The target is a bacterial sterol-binding protein. Its binding site is a largely helical, methionine-rich surface bordered by loops and a short stretch of strand, and the binder is a helical minibinder of 81 residues. Nothing here is measured in a lab: structures and outcomes alike are computed predictions.

Target sequence: MSLEDLQQKLAMKARTSPPLGKTVKFDLGADGALRIEGQTVLVDAGAPADTTITMTRVNFEKLLAGDLDPTLAFMTGKLKVAGDMGVAMKLSSLLED

Starting binder: SEKEKILELAEEIKKLAKKYPDIKIFLYRVMEVLLEKLSEDFQEKFAKKVEENKDYLKKLKTNEEFVKFMDKFIEEYLEEN

Structure prediction before any mutation:
């Protein structure tokens, strides 16, 4: 999937969930980055975020498809969290629908 | 020593289980300690064990179930090392 396709999928989840109240960045390495601000998803231009979630593009695709549980991804190192852990916990609710 | 850190983890997990009744908060707090204090080898073997048991771990209902899972993993790890 392209970064733009992933942006649209993440945006749909963000619009159907309560706002996180903080900024969250998904760092996909060489494949780019997306950020959530409120219920809006943007391609990240390098601005700081309250929480950075680092994972591969493939694992992010699985996460959005419901094929990868966020808590288990964190426990197995497929998802890495930097910054506010409380925001990371709220994010699991957004992704589980 | 790593053995001391592993035994300290076992004790801390039990304390965290009582302190944080919510299973997701408990699990995140355990992972914070594990990632901060334990070796890469421990972390890699733990991640493999989690992957092998992901269906069970996704359906955990109590902190005590995870404490038992971790006690068993720690015992196995110490026997191998």
């Amino acid at each position: 999937m392209s970064l733009e396709d992933l942006q649209q999928k993440l945006a749909m989840k963000a619009r159907t969930s309560p706002p996180l109240g903080k900024t969250v960045k998904f760092d996909l390495g060489a494949d780019g980055a997306l950020r959530i601000e409120g219920q809006t998803v943007l391609v990240d231009a390098g601005a700081p975020a309250d929480t950075t979630i680092t994972m591969t593009r493939v694992n992010f695709e699985k996460l959005l498809a419901g094929d990868l549980d966020p808590t288990l991804a964190f426990m197995t190192g497929k998802l890495k969290v930097a910054g506010d852990m409380g925001v990371a916990m709220k994010l699991s609710s957004l992704l589980e629908d | 020593s790593e053995k001391e850190k592993i035994l300290e983890l076992a004790e801390e997990i039990k304390k965290l289980a009582k302190k944080y009744p919510d299973i997701k908060i408990f699990l995140y707090r355990v992972m914070e300690v594990l990632l901060e204090k334990l070796s890469e080898d421990f972390q890699e073997k733990f991640a493999k064990k989690v992957e092998e048991n992901k269906d069970y771990l996704k359906k955990l209902k109590t902190n005590e179930e995870f404490v038992k899972f971790m006690d068993k993993f720690i015992e196995e790890y110490l026997e191998e090392n």

At the start, binder helix 2 lies against target T71, F74, M75, M85 and M89, while helix 3 covers L72, M75 and T76, and helix 4 also reaches M75. Salt bridges join binder K24 to target E96 and binder E51 to target K78. All edits are to the binder.

## Variant 1

For this binder, K24E/F46W/E51R is predicted to hinder binding severely. No reliable pose emerges. The charge reversals in helices 2 and 3 would turn both salt bridges into like-charge pairs, and W46 adds bulk where F46 lay against target M75. Any of these could be responsible.

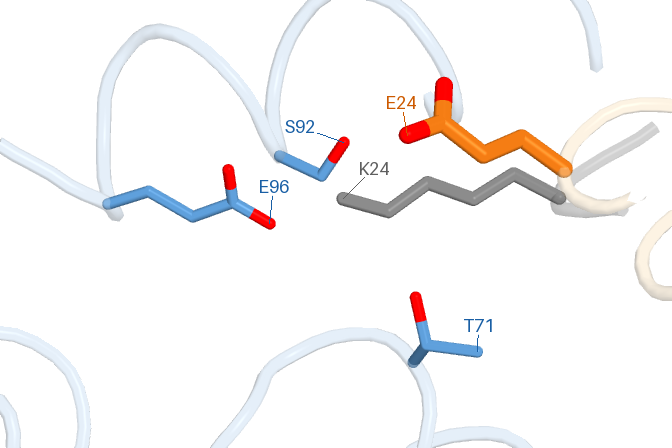
K24E on the earlier design's pose near target T71, S92 and E96, with the old side chain gray, the new one orange and target residues blue. The close-ups each come from a single predicted structure, whose polar contacts are dashed; the description keeps to bonds found in a majority of the models.

## Variant 2

Computed against the best design so far, K24H/A47L/V50Q is strongly negative for binding. The binder's placement becomes uncertain. Histidine is a short, mostly neutral substitute for the lysine that reached target E96. In helix 3, the larger L47 and Q50 may crowd target M75 and T76, where small side chains sat.

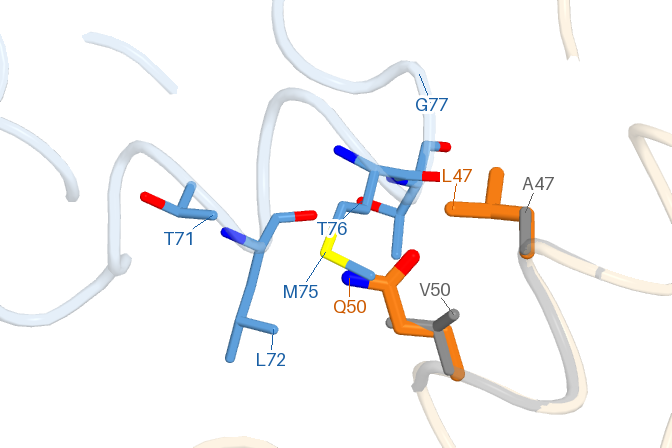
V50Q and A47L, laid onto the earlier pose, near target M75 and T76.

## Variant 3

The takeaway for Y28R/E51Q/K54E: predicted binding deteriorates sharply. Without a trustworthy pose, I can only reason from the old contacts. Y28 in helix 2 rested on target F74, M85 and M89, an unpromising place for a charge. Q51 gives up the ion pair with target K78, while position 54 in helix 3 only grazed target L72.

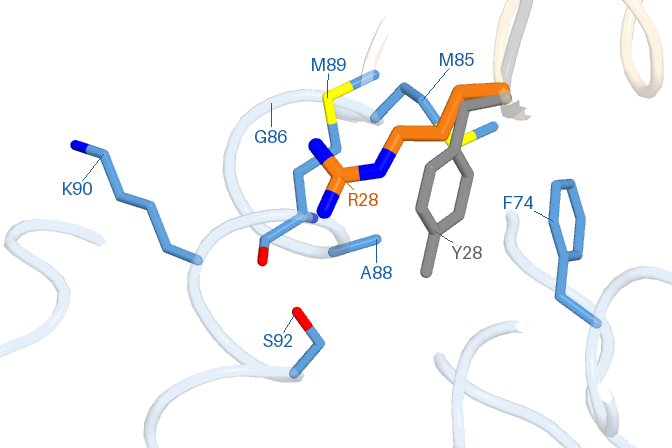
Y28R, laid onto the earlier pose, near target F74, M85 and M89.

## Variant 4

Y28R/E51D/L57F is expected to hinder binding badly. Again the complex is poorly defined. D51 keeps its charge on a shorter arm, and F57 enlarges a helix 3 residue that just brushed target L72. Arginine facing the hydrophobic patch is the shared suspect, though both arginine variants also alter E51.

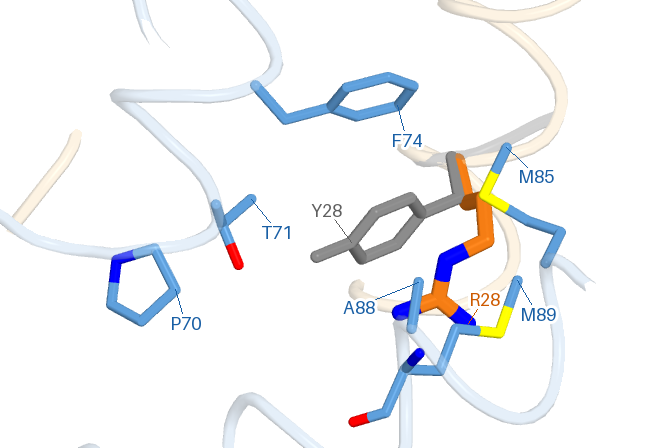
Y28R, laid onto the earlier pose, near target P70, F74, M85 and M89.

## Variant 5

Against the best design so far, V50I/E51F/L57M computes as very negative for binding. No convincing arrangement is found. These helix 3 edits all leave hydrophobic side chains, but F51 cannot form the salt bridge to target K78, and I50 may be too large against target M75 and T76.

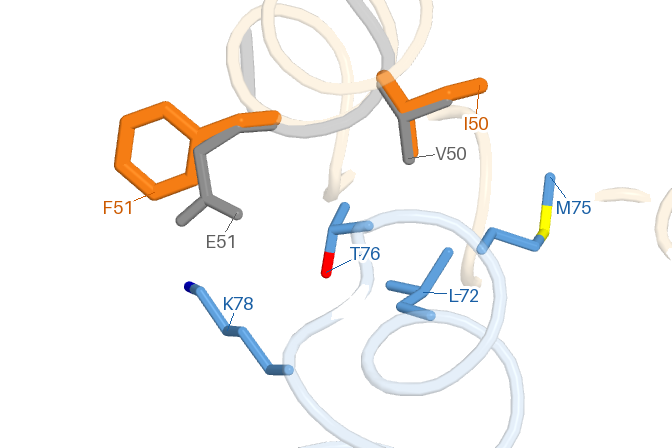
V50I and E51F, laid onto the earlier pose, near target M75, T76 and K78.

## Variant 6

With M31F/K54L/L57F, predicted binding deteriorates. F31 in helix 2 keeps the methionine's partners, target F74 and M75. L54 now rests on target L72, and F57 on L72 and M75, but binder F66 in helix 4 loses M75. The new rings may simply compete with existing packing around that methionine.

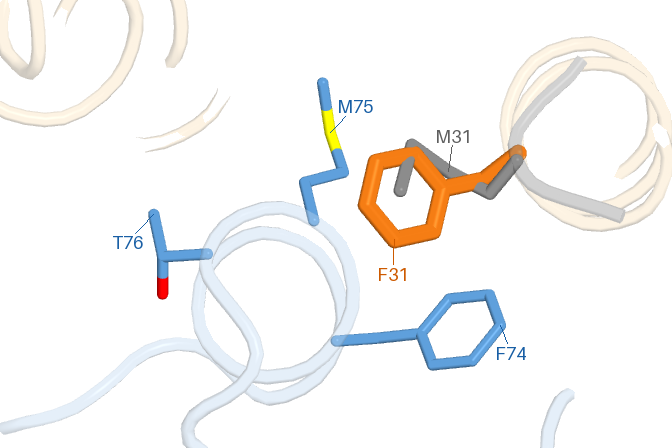
M31F beside target F74, M75 and T76.

## Variant 7

For this binder, Y28V/K54L/L57N is predicted to be roughly binding-neutral. V28 holds target M85 and M89 but no longer reaches F74. L54 and N57 stay at the fringe near target L72, and binder E51 picks up target T76. Evidently a ring at position 28 is not required to keep the pose. The edits are not carried forward.

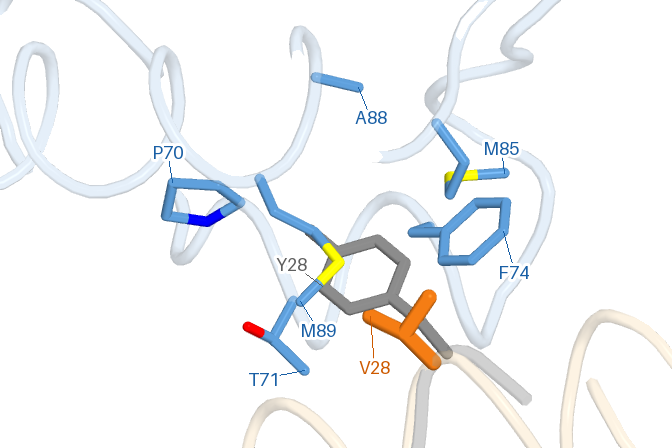
Y28V beside target F74, M85 and M89.

## Variant 8

Computed against the best design so far, Y28L/E32D/F46L is heavily negative for binding. The pose becomes unreliable. Aromatics that met target F74, M85, M89 and M75 both become leucine, and D32 shortens a helix 2 residue skimming M85. Since valine was tolerated at 28, losing that ring alone seems an insufficient explanation.

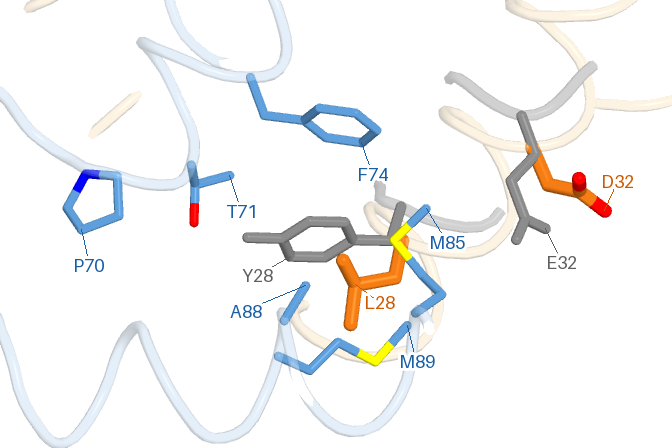
Y28L and E32D, laid onto the earlier pose, near target F74, M85 and M89.

## Variant 9

The takeaway for K24N/K54F/F66A: modelled binding falls steeply. There is no dependable complex to inspect. N24 lacks the charge that paired with target E96, and F54 puts a ring near target L72. A66 removes helix 4's contact with target M75 and might also loosen the binder's own core.

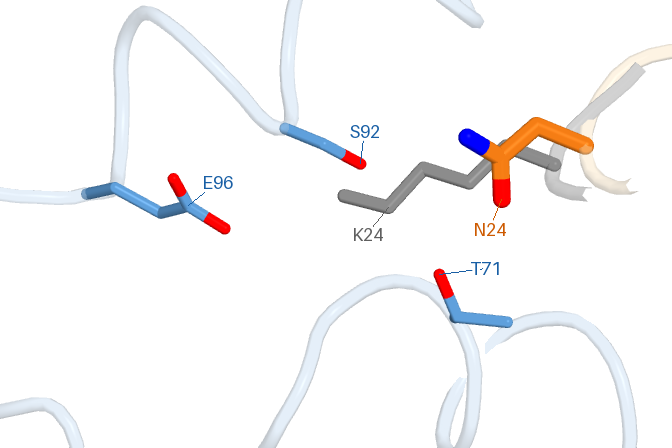
K24N near target T71, S92 and E96.

## Variant 10

K24L/M31V/F46Y is predicted to hinder binding. The binder shifts on the target. L24 trades the E96 salt bridge for packing on M89, V31 keeps M75 but loses F74, and Y46 adds a hydrogen bond to the M75 backbone.

Elsewhere, binder Y28 leaves M89 and hydrogen-bonds to the target V81 backbone, and binder K54 and L57 settle on L72 and M75. Binder L35 and V50 lose F74 and M75, respectively. The new contacts apparently do not repay those given up.

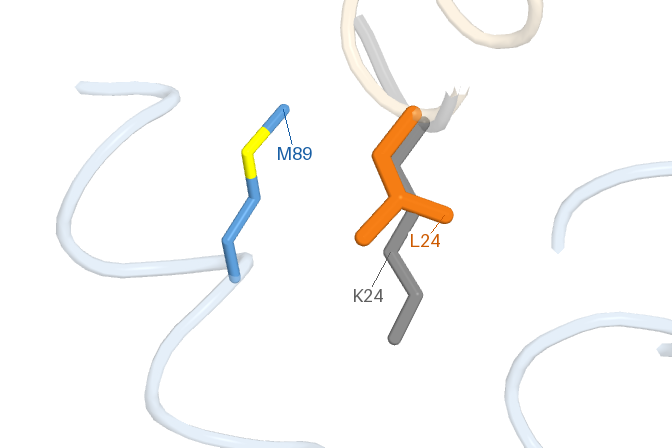
K24L near target M89, with the old binder laid onto the new pose.

## Variant 11

Relative to the best design so far, K24P/F46R/K58R computes as deeply negative for binding. The binder finds no clear seat. Proline removes the charge facing target E96 and may distort helix 2, while R46 brings a charge to hydrophobic target M75. R58, in helix 3 beside target L72, is chemically the mildest edit.

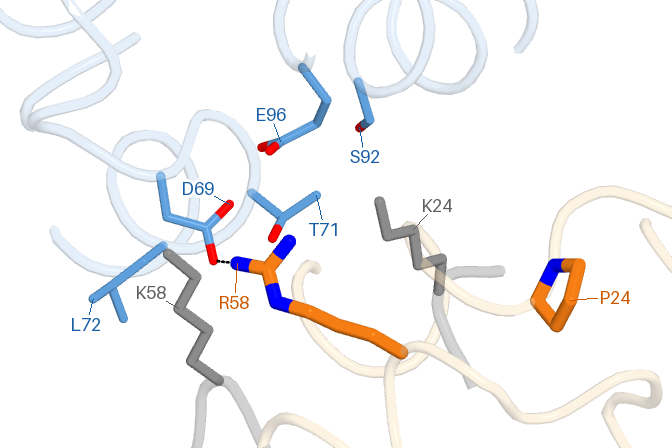
K24P and K58R near target D69, L72 and E96.

## Variant 12

With L27Q/Y28F/F46L, expected binding deteriorates. Q27 in helix 2 retains the leucine's contacts with target T71 and M75, and F28 keeps the tyrosine's patch while adding target A88. The visible loss is at L46, which no longer holds M75. That makes it a plausible cause, though it is not isolated.

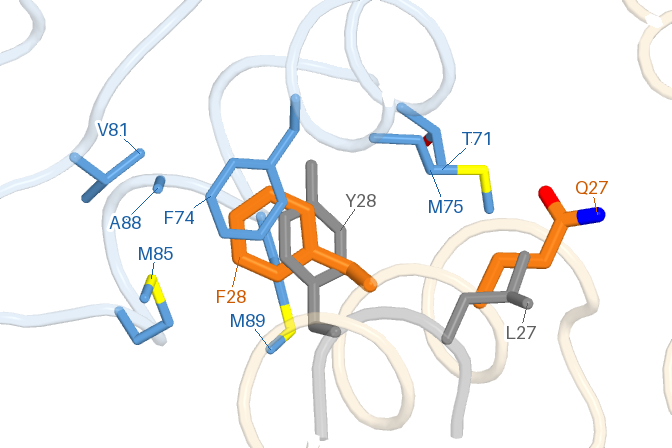
Y28F and L27Q beside target T71, F74, M75, M85, A88 and M89.

## Variant 13

For this binder, K24Y/L27M/K54M is predicted to hinder binding greatly. The docking is left unresolved. The methionines seem modest changes beside target T71, M75 and L72, whereas Y24 swaps the partner of target E96 for a bulky neutral ring. Every variant replacing K24 has fared worse, although always with other edits.

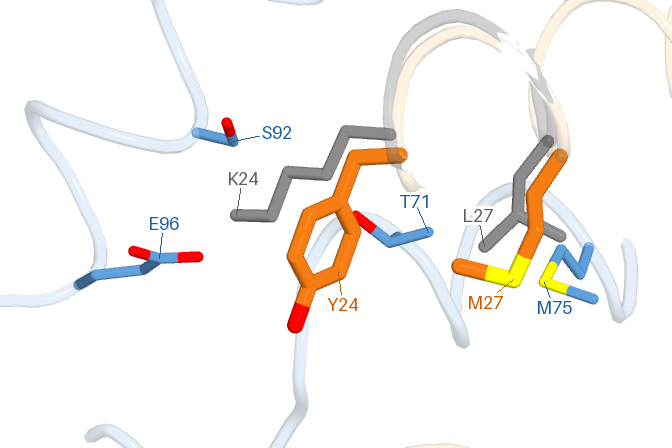
K24Y and L27M, laid onto the earlier pose, near target T71, M75 and E96.

## Variant 14

Computed against the best design so far, I25L/K54N/K58I is negative for binding. Yet L25 in helix 2 and N54 firm up glancing contacts with target M89 and L72, respectively. I58 keeps L72 and adds target D69, and binder E51 gains target T76. The contacts do not explain the decline, though removing lysines near acidic D69 could contribute.

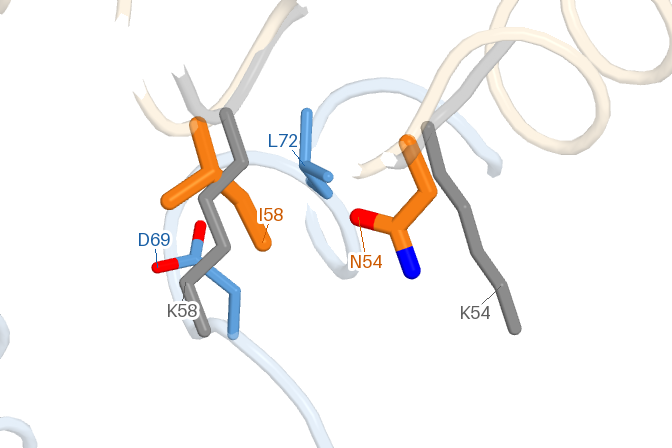
K58I and K54N beside target D69 and L72.

## Variant 15

The takeaway for K24Y/M31V/E51L: predicted binding deteriorates drastically. No credible pose remains. Neither original salt bridge, to target E96 or K78, can form, and valine offers less reach than methionine toward target F74 and M75. These possible costs cannot be separated.

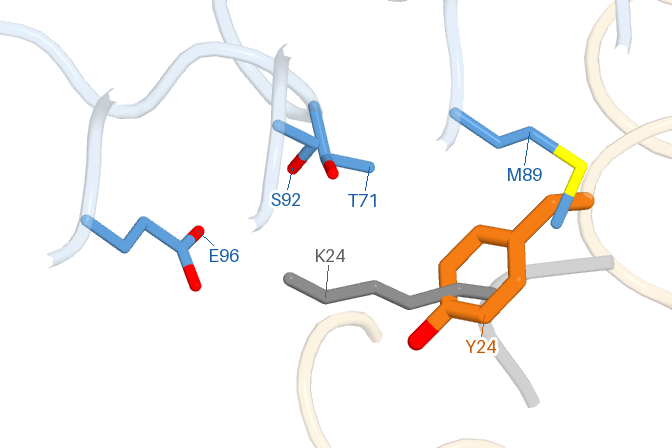
K24Y near target T71, M89, S92 and E96.

## Variant 16

For this binder, Y28W/E32D/L35N is predicted to help binding. W28 keeps target F74, M85 and M89, extends to P70, T71, A88 and S92, and hydrogen-bonds to T71. The indole seems well suited here, offering a broad nonpolar face and a hydrogen-bond donor.

Along the same helix, D32 now rests on target M85, while N35 only brushes F74, which leucine had packed against. Binder I25 and E51 gain target M89 and T76, respectively. Tryptophan is the likeliest contributor, but the edits arrive together. All three carry forward in the new best design so far.

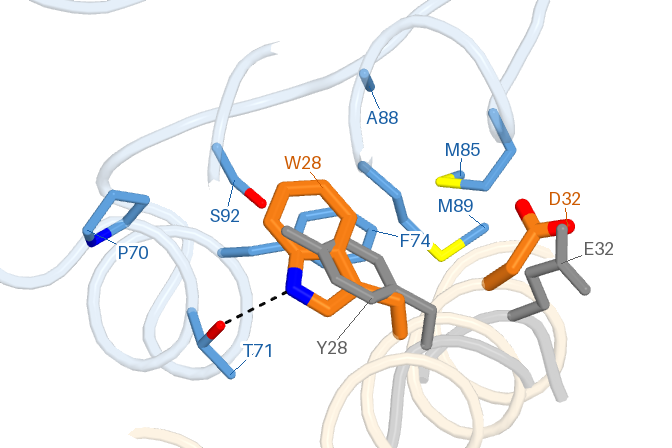
Y28W and E32D beside target P70, T71, F74, M85, A88, M89 and S92.

## Variant 17

Computed against the tryptophan-bearing best design so far, K5A/L27Q/V50A is positive for binding. Position 5 in helix 1 has no lasting target contact before or after. Q27 keeps target T71 and M75, A50 keeps M75 but releases T76, and binder E51 also lets go of T76.

No added contact explains the gain. Alanine may ease crowding at 50 and favors helices, while L27Q has also appeared in a poorer variant, so its role is uncertain. All three edits carry forward.

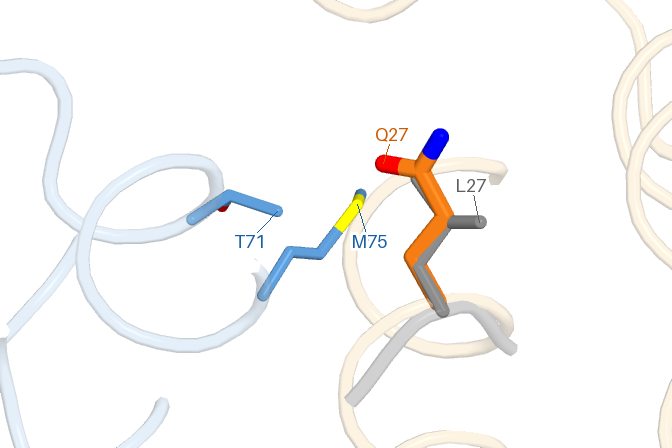
L27Q beside target T71 and M75.

## Variant 18

With A47Q/E51W/K58H, predicted binding holds about steady. Q47 reaches from target T76 to G77, W51 replaces the salt bridge with packing on target T76 and K78, and H58 adds target D69 to L72. Binder L57 gains target M75 as Q27 loses it. The K78 salt bridge therefore looks dispensable in this setting. The best design so far is unchanged.

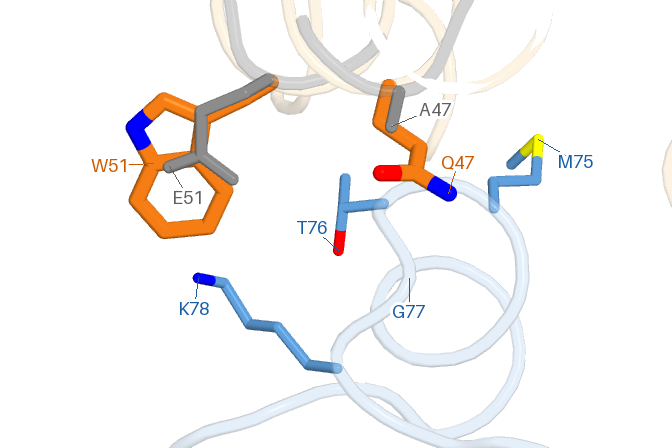
A47Q and E51W beside target T76, G77 and K78.

## Variant 19

Q27A/A50I/E51S is expected to hinder binding severely. The pose can no longer be trusted. A27 has little side chain to offer target T71 and M75, and S51 supplies neither a charge nor a broad surface for target K78. I50 puts bulk against M75, again in a poor variant, which fits the crowding idea without proving it.

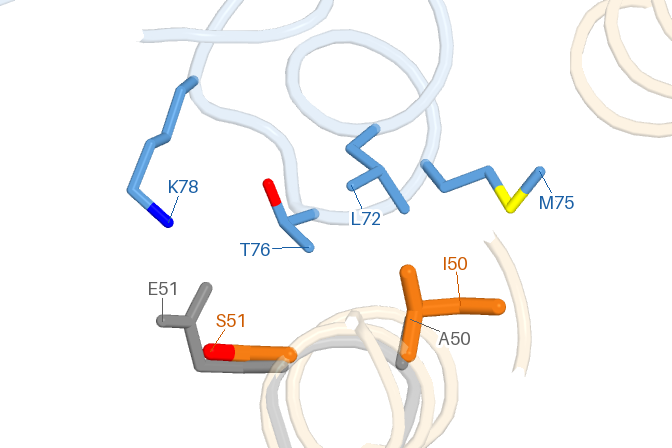
A50I and E51S, laid onto the earlier pose, near target M75, T76 and K78.

## The resulting design

The best design overall is variant 17, carrying K5A/L27Q/Y28W/E32D/L35N/V50A. Its predicted binding is far better than the starting binder's, and its modelled interface is confident.

Final binder: SEKEAILELAEEIKKLAKKYPDIKIFQWRVMDVLNEKLSEDFQEKFAKKAEENKDYLKKLKTNEEFVKFMDKFIEEYLEEN

In this complex, binder K24 pairs with target D69 instead of E96 and leans on T71. Binder I25 and R29 both meet target M89.

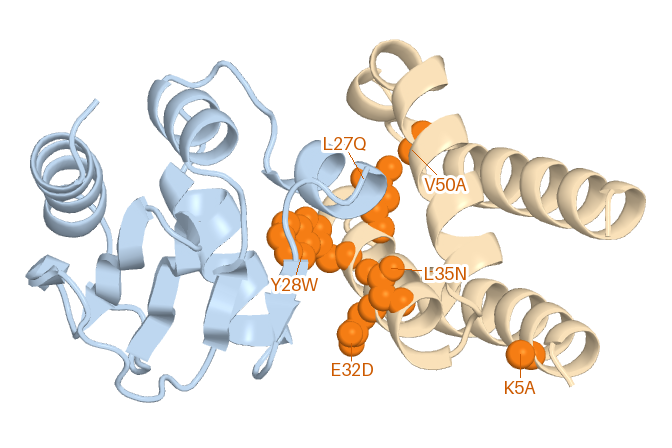
The whole final complex, with the target pale blue, the binder pale orange and side chains that differ from the start as orange spheres.

## What this target wants

The predictions favor tryptophan at binder position 28, spread over target F74, M85, M89 and their neighbors and hydrogen-bonded to T71. Around target M75, they favor flexible methionine at 31, glutamine or leucine at 27, and a small residue at 50. They also support keeping phenylalanine at 66 and at 46, although F46 is not among the final contacts and may help by supporting the fold.

At the edges, the predictions favor lysine at 24, within reach of an acidic target residue. Glutamate at 51 suits target K78, though tryptophan is tolerated in one combination. The lysines at 54 and 58 suffice against target L72, where extra packing brings no computed gain.

The predictions argue against arginine at 28 or 46, side chains larger than valine at 50, and replacing K24 or M31. Because every variant combines edits, these preferences are inferences from groups of changes.